# Substitutions in a minibinder against a cyanobacterial SH3b domain

The target was an SH3b domain-containing protein from Cyanophyceae.

Target sequence: MSDCNVRIVGRERGTRVNLRDGAGTEYSSPSYLLVGQYVNMLNNASGNRISREDSEGYTWYYVEYEPSATRGWLREDFIAPRCS

Starting minibinder sequence: GPLPPDQEPASPVFERFYQNEDSLSIADLEAIIRELRRGRRGESPQHQDQYDNVAREAEELKAARRAAQ

Backbone model:
């Protein structure tokens, strides 16, 4: 698993951030994260960060909430920018 | 201003825990844990995980506060 563990950020700690089945708000959100929690940013088999652009030009990342092994797509503005 | 897309209000107990981690007393943490256990019962299975995760974090913080006394 990648060493890129990042904090979920947002306006108010403890608020819900949807975790989506795909890169975009049109995808379903079966789970959620809370601002202040940590996730691992996942990489593809080549070691590159898994990312996709939505139709509005926002970048989404594929992440894993490790305690439950829950994976999903999270928009870039909810992720602290320090993990390259 | 308004919350960005995909950010939504959550149960007040989550906000209380994460916004006050540095100041919550042991009694506050016990109250939060009870509230999380109660709120969990009203959730779907896939949404219960976060109640369990936050309760675990609150138990850990409570234990750390007791060890520091």
């Amino acid at each position: 698993m990648s060493d890129c563990n990042v904090r979920i950020v947002g306006r108010e700690r403890g608020t819900r951030v949807n975790l989506r089945d795909g890169a975009g708000t049109e995808y379903s959100s079966p789970s959620y994260l809370l601002v202040g929690q940590y996730v691992n940013m996942l990489n593809n088999a080549s070691g590159n960060r898994i990312s996709r652009e939505d139709s509005e030009g926002y970048t989404w990342y594929y992440v894993e909430y490790e305690p439950s092994a829950t994976r999903g797509w999270l928009r870039e503005d909810f992720i602290a920018p320090r993990c390259s | 201003g308004p919350l960005p897309p995909d950010q939504e209000p959550a149960s007040p107990v989550f906000e209380r825990f994460y916004q006050n981690e540095d100041s919550l007393s042991i009694a506050d943490l016990e109250a939060i844990i009870r509230e999380l256990r109660r709120g969990r019962r009203g959730e779907s299975p896939q949404h219960q995980d976060q109640y369990d995760n936050v309760a675990r974090e609150a138990e850990e913080l409570k234990a750390a506060r007791r060890a520091a006394q």

All structures and outcomes below were computed from models of the binding interface, and none was measured.

## Trial 1: D6A

Binder loop residue Asp6 formed a salt bridge with target Arg20, paired backbones with Asn18, and lay against Asn18 and Phe78. Replacing it with alanine caused a large predicted loss, so the starting design remained the parent. The variant could not be placed reliably, suggesting that the carboxylate helped anchor the loop.

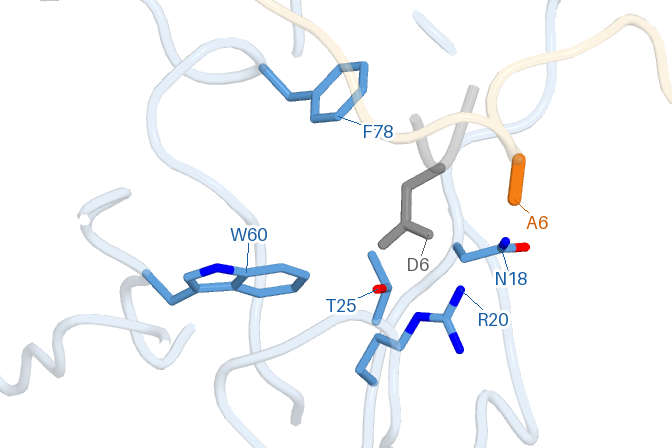
D6A laid onto the parent's pose near target Asn18, Arg20 and Phe78, with the old side chain gray, the new one orange and target residues blue. Each close-up shows one of several predicted models, with close polar atoms joined by dashes; the text goes by what most predictions agree on, which may be fewer bonds.

## Trial 2: E57Y

Glu57, in the binder's third helix, only grazed target Gln37 and Tyr65. The tyrosine variant was a poorer predicted binder and was dropped. Its ring found no stable partner, and binder Gln7, Glu8 and Glu15 lost contacts, possibly through a shift in pose.

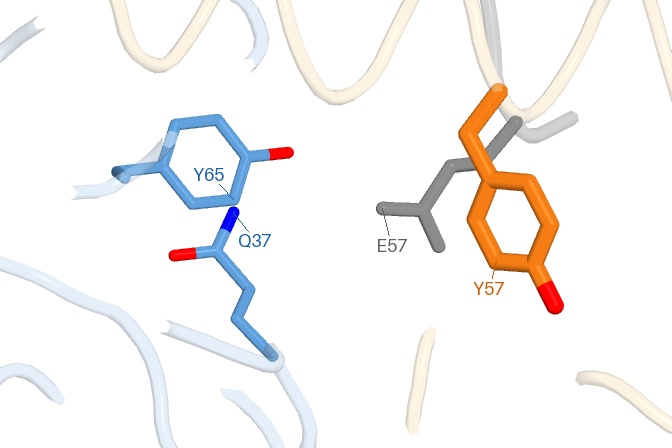
E57Y beside target Gln37 and Tyr65.

## Trial 3: A10G

Binder loop residue Ala10 rested against target Thr15 and Arg16. Predicted affinity rose with glycine, and this variant became the parent. Gly10 only brushed target Gly14, Thr15 and Arg16, so its contacts did not explain the gain. A more flexible backbone may have let the loop settle better.

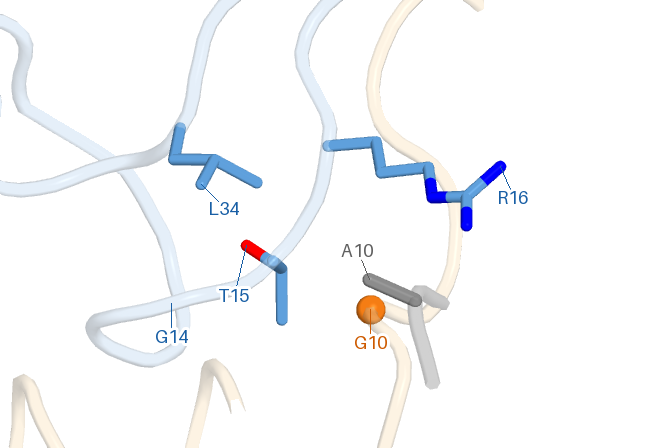
A10G near target Gly14, Thr15 and Arg16.

## Trial 4: P9D and Q50L

Binder Pro9 lightly touched target Thr15 and Arg16. Gln50, in the third helix, contacted target Tyr32 and Leu34 and hydrogen-bonded to Gln37 and the Tyr32 backbone. The pair was predicted to be severely damaging and was discarded. No reliable pose emerged. Leucine cannot make those side-chain hydrogen bonds, but removing proline may also have loosened the loop.

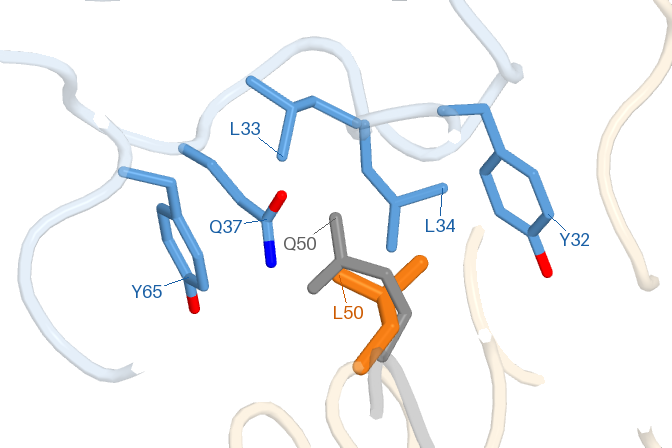
Q50L near target Tyr32, Leu34 and Gln37.

## Trial 5: Q19M and Q50E

Gln19, in the binder's first helix, lay against target Arg13 and hydrogen-bonded to its backbone, while Gln50 bonded to target Tyr32 and Gln37. Predicted affinity fell sharply, and the parent was kept. The binding mode became uncertain. Both substitutions removed an amide hydrogen-bond donor, and either could have been responsible.

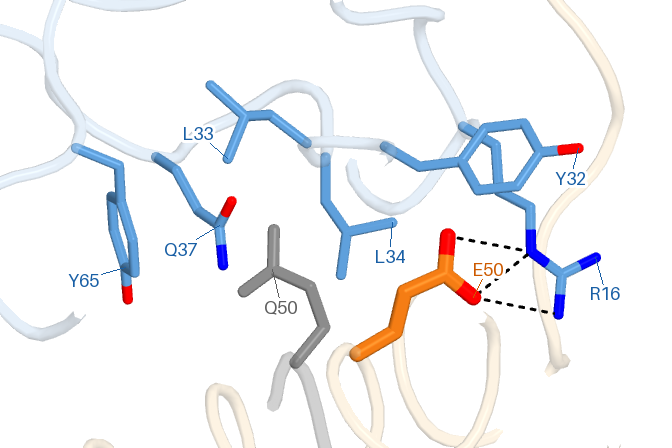
Q50E near target Tyr32, Leu34 and Gln37.

## Trial 6: E8K

Binder loop residue Glu8 shared a backbone hydrogen bond with target Arg16. Lysine gave a much poorer predicted binder, which was set aside. No dependable pose was found, although a positive charge beside Arg16 was a plausible liability.

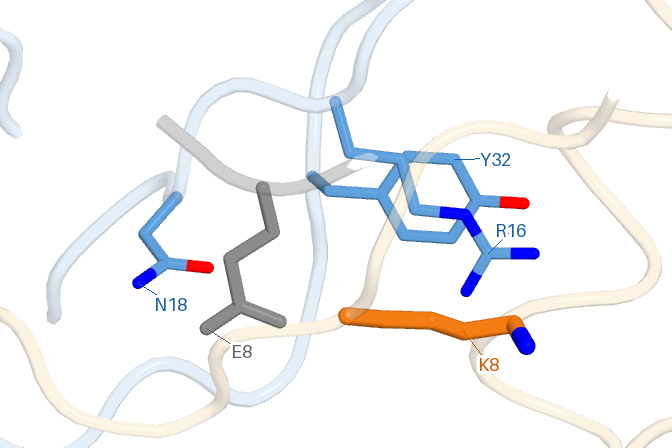
E8K laid onto the parent's pose near target Arg16, Asn18 and Tyr32.

## Trial 7: Q7L and S11W

In the binder's loop, Gln7 contacted target Gly10, Arg11 and Phe78 and hydrogen-bonded to Thr15 and the Arg11 backbone. Binder Ser11 hydrogen-bonded to target Arg16. The combination produced a large predicted loss and was not kept. Leu7 touched target Arg11, Thr15 and Phe78, and Trp11 lay against Arg16, but neither retained the hydrogen bonds. New contacts from binder Glu8 and Pro9 to Arg16 apparently could not compensate.

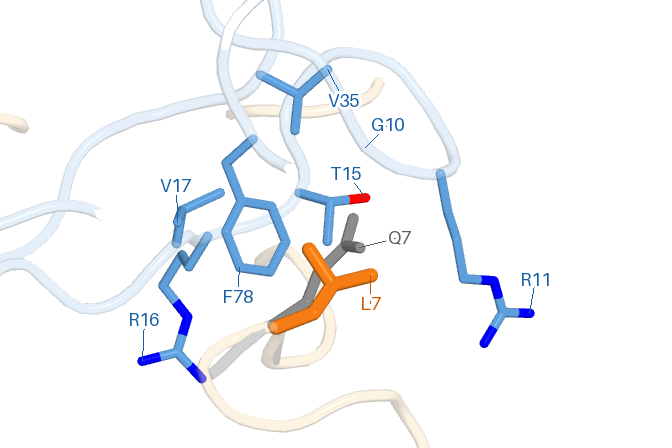
Q7L among target Arg11, Thr15 and Phe78.

## Trial 8: N53T

Asn53, in the binder's third helix, sat against target Tyr65. Threonine was predicted to be damaging, leaving the parent in place. Thr53 still touched Tyr65, and binder Gly1 gained a backbone hydrogen bond to target Arg11, so the contacts offered no clear cause.

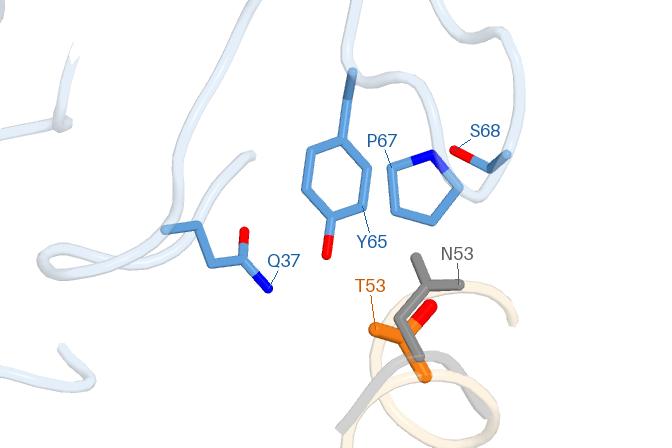
N53T near target Tyr65 and Ser68.

## Trial 9: Y18L

Tyr18, in the binder's first helix, covered target Arg13, Gly14 and Leu34, hydrogen-bonding to Gln37 and, through its backbone, to Arg13. With leucine, predicted affinity fell, and the substitution was dropped. Leu18 preserved everything except the bond to Gln37, which pointed to a role for the tyrosine hydroxyl.

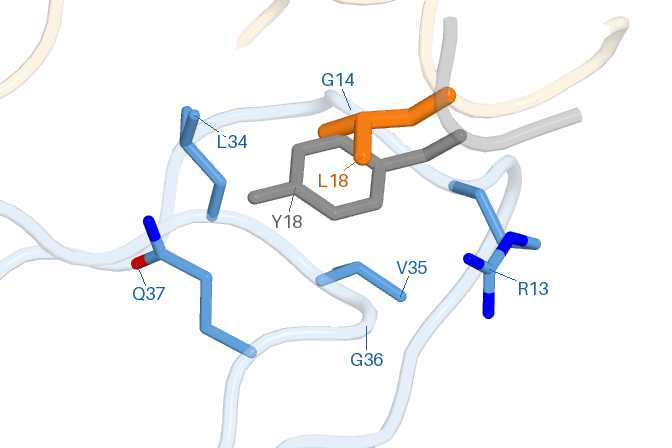
Y18L near target Arg13, Gly14, Leu34 and Gln37.

## Trial 10: Q19F

Binder Gln19 contacted target Arg13 and bonded to its backbone. Phenylalanine alone brought a large predicted loss and was not adopted. The variant had no trustworthy pose, suggesting that an aromatic ring could not stand in for the amide's hydrogen bond.

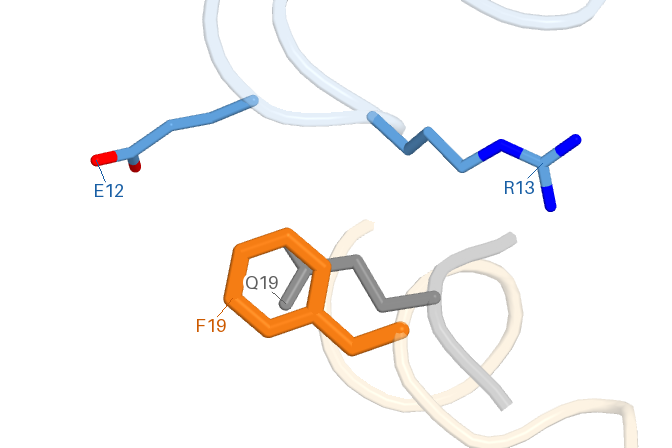
Q19F beside target Glu12 and Arg13.

## Trial 11: L3M

Leu3, near the binder's N-terminus, touched target Gly10 and Arg11. Methionine was predicted to be tolerated but offered no advantage, so the parent stood. Met3 made no persistent contact, while binder Pro5 reached target Thr25 and Arg75 and Asp6 gained a hydrogen bond to Asn18. The tail seemed able to trade contacts at little cost.

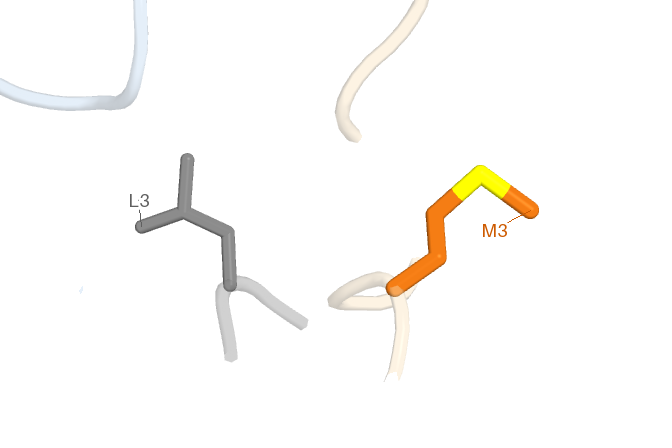
L3M with the parent laid onto the new pose, and no target residue close enough to be drawn.

## Trial 12: Q7Y and Q19Y

Binder Gln7 hydrogen-bonded to target Thr15 and the Arg11 backbone, and Gln19 to the Arg13 backbone. The double tyrosine variant was a far poorer predicted binder and was discarded. Tyr7 kept its packing and the Thr15 bond, but bonded to the backbone of target Glu12 instead of Arg11. Tyr19 scarcely reached Arg13. Given trial 10, position 19 was the likelier cause, though the effects were not separated.

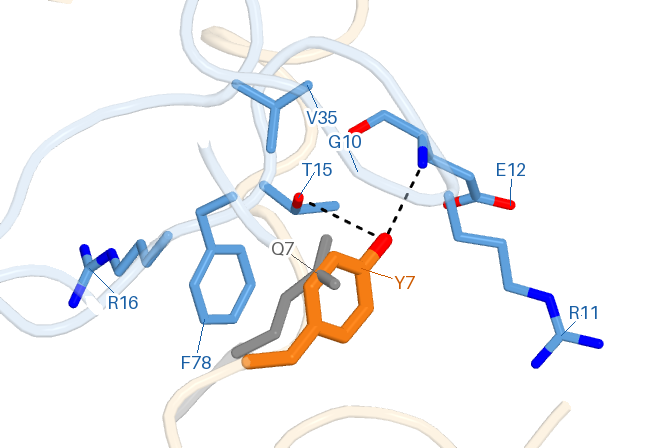
Q7Y among target Arg11, Glu12, Thr15 and Phe78.

## Trial 13: Y18S

Binder Tyr18 spanned target Arg13, Gly14 and Leu34 and bonded to Gln37. Predicted affinity fell steeply with serine, which was not carried forward. Ser18 touched only Arg13, and binder Glu57 lost a hydrogen bond to target Tyr65. Serine fared worse than leucine, probably because it gave up the hydrophobic cover as well as the reach to Gln37.

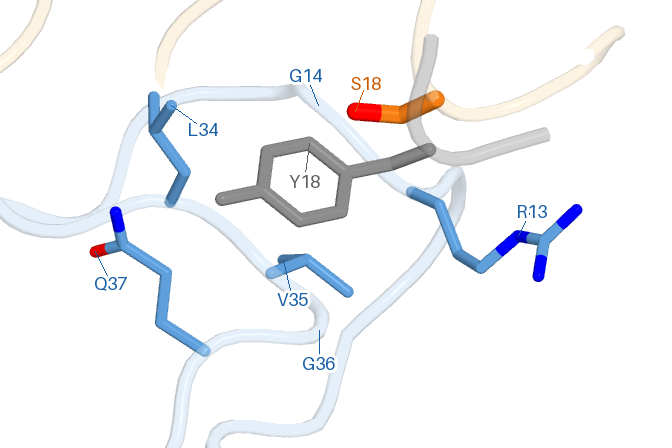
Y18S near target Arg13, Gly14, Leu34 and Gln37.

## Trial 14: Q7E and F14Y

Binder Gln7 lay against target Gly10, Arg11 and Phe78, bonding to Thr15 and the Arg11 backbone. Phe14, in the first helix, contacted target Gly14, Tyr32 and Leu34. Together the substitutions gave a predicted gain, and the variant became the parent, retaining A10G.

Glu7 kept glutamine's interactions and brought a negative charge to an arginine-rich surface. Tyr14 kept the ring contacts and added a hydrogen bond to target Tyr32. Either could have helped, as could a new salt bridge between binder Glu21 and target Arg7. The gain came despite binder Glu15 approaching the like-charged target Glu12, and Tyr18 losing its backbone bond to target Arg13.

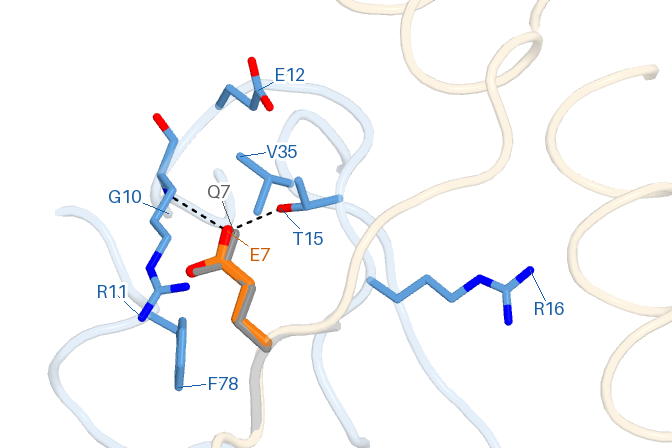
Q7E among target Gly10, Arg11, Thr15 and Phe78.

## Trial 15: E7P

Binder Glu7 hydrogen-bonded to target Thr15 and the Arg11 backbone and touched Gly10 and Phe78. Proline was predicted to be highly damaging and was dropped. Pro7 contacted target Val17, Val35 and Phe78 without hydrogen bonding, and binder Asp6 lost its hold on target Asn18 and Arg20. The rigid ring probably distorted the loop, undoing both anchors.

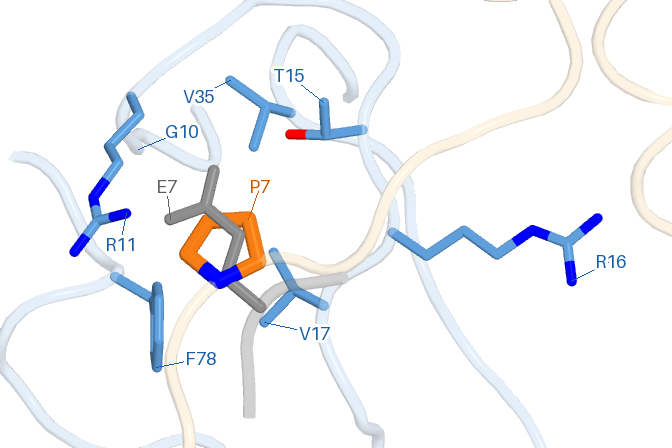
E7P near target Val17, Val35 and Phe78.

## Trial 16: E8K and N53S

Binder Glu8 paired backbones with target Arg16, while Asn53 touched target Tyr65 and hydrogen-bonded to Ser68. The result was a poorer predicted binder, and the parent was retained. Lys8 kept the backbone bond, and Ser53 bonded to Tyr65 instead of Ser68. Binder Tyr18 lost packing against target Gly36 and Gln37, and Glu21 lost its salt bridge to Arg7. Repulsion between Lys8 and Arg16 would fit trial 6, but this milder loss could not be assigned to either substitution.

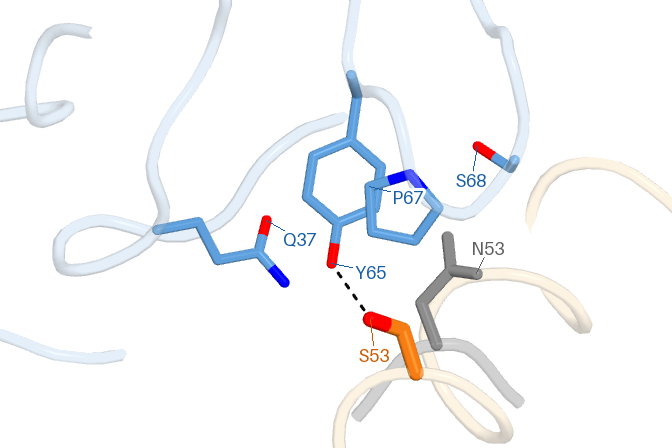
N53S near target Tyr65, Pro67 and Ser68.

## Trial 17: Y18V and N53Y

Binder Tyr18 covered target Arg13, Gly14, Leu34, Gly36 and Gln37, bonding to the last, and Asn53 engaged target Tyr65 and Ser68. A large predicted loss followed, and the parent was unchanged. Val18 reached only Arg13 and Gly14, while Tyr53 moved onto Leu34 and Gln37. Binder Gln19 lost its hold on target Arg13, and Glu21 its bridge to Arg7. Shortening residue 18 probably contributed, as in earlier trials, though Tyr53 may have too.

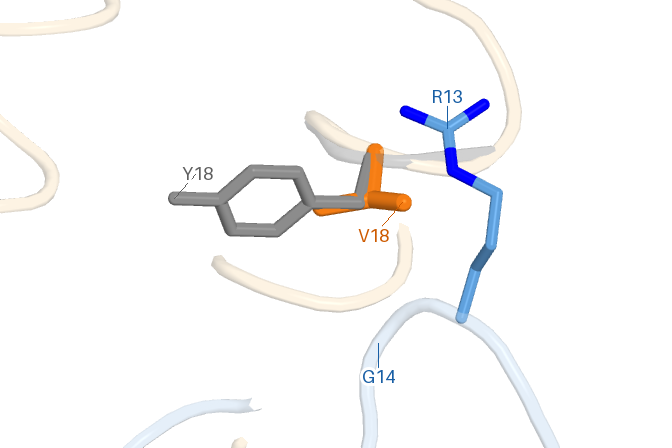
Y18V near target Arg13 and Gly14, with the parent laid onto the new pose.

## Final design and target preferences

The best design came from trial 14 and carried Q7E, A10G and F14Y. It had a confidently modelled interface and was a far better predicted binder than the starting design.

Final sequence: GPLPPDEEPGSPVYERFYQNEDSLSIADLEAIIRELRRGRRGESPQHQDQYDNVAREAEELKAARRAAQ

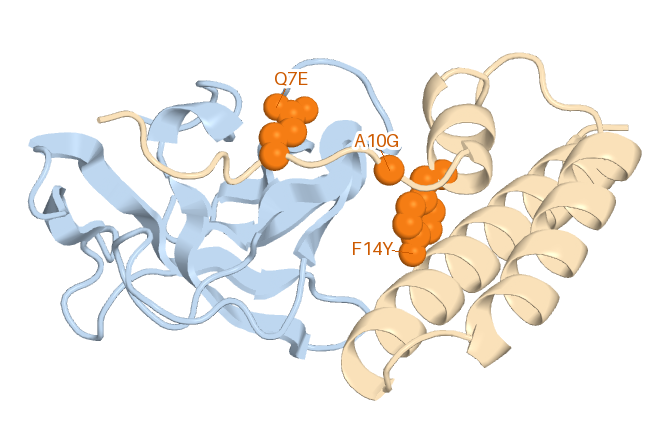
The final complex, with the target pale blue, the binder pale orange and side chains that differ from the start as orange spheres.

The predictions favored an acidic binder loop along the target's arginine-rich surface: Asp6 bridging to Arg20, Glu7 bonding to Thr15 and the Arg11 backbone, and Glu8 pairing backbones with Arg16. Glycine was preferred to alanine at binder position 10.

In the first helix, they favored Tyr18, large enough to cover target Leu34 and bond to Gln37, and the Gln19 amide against the Arg13 backbone. Tyr14, bonding to target Tyr32, was supported only together with Glu7. In the third helix, they favored keeping polar Asn53 and Glu57 near target Tyr65, and Gln50 against Tyr32 and Gln37, although Gln50 was never changed alone.

The predictions argued against removing the Asp6 carboxylate, placing proline at 7 or lysine at 8, shrinking Tyr18, and exchanging hydrogen-bonding side chains for hydrophobic bulk.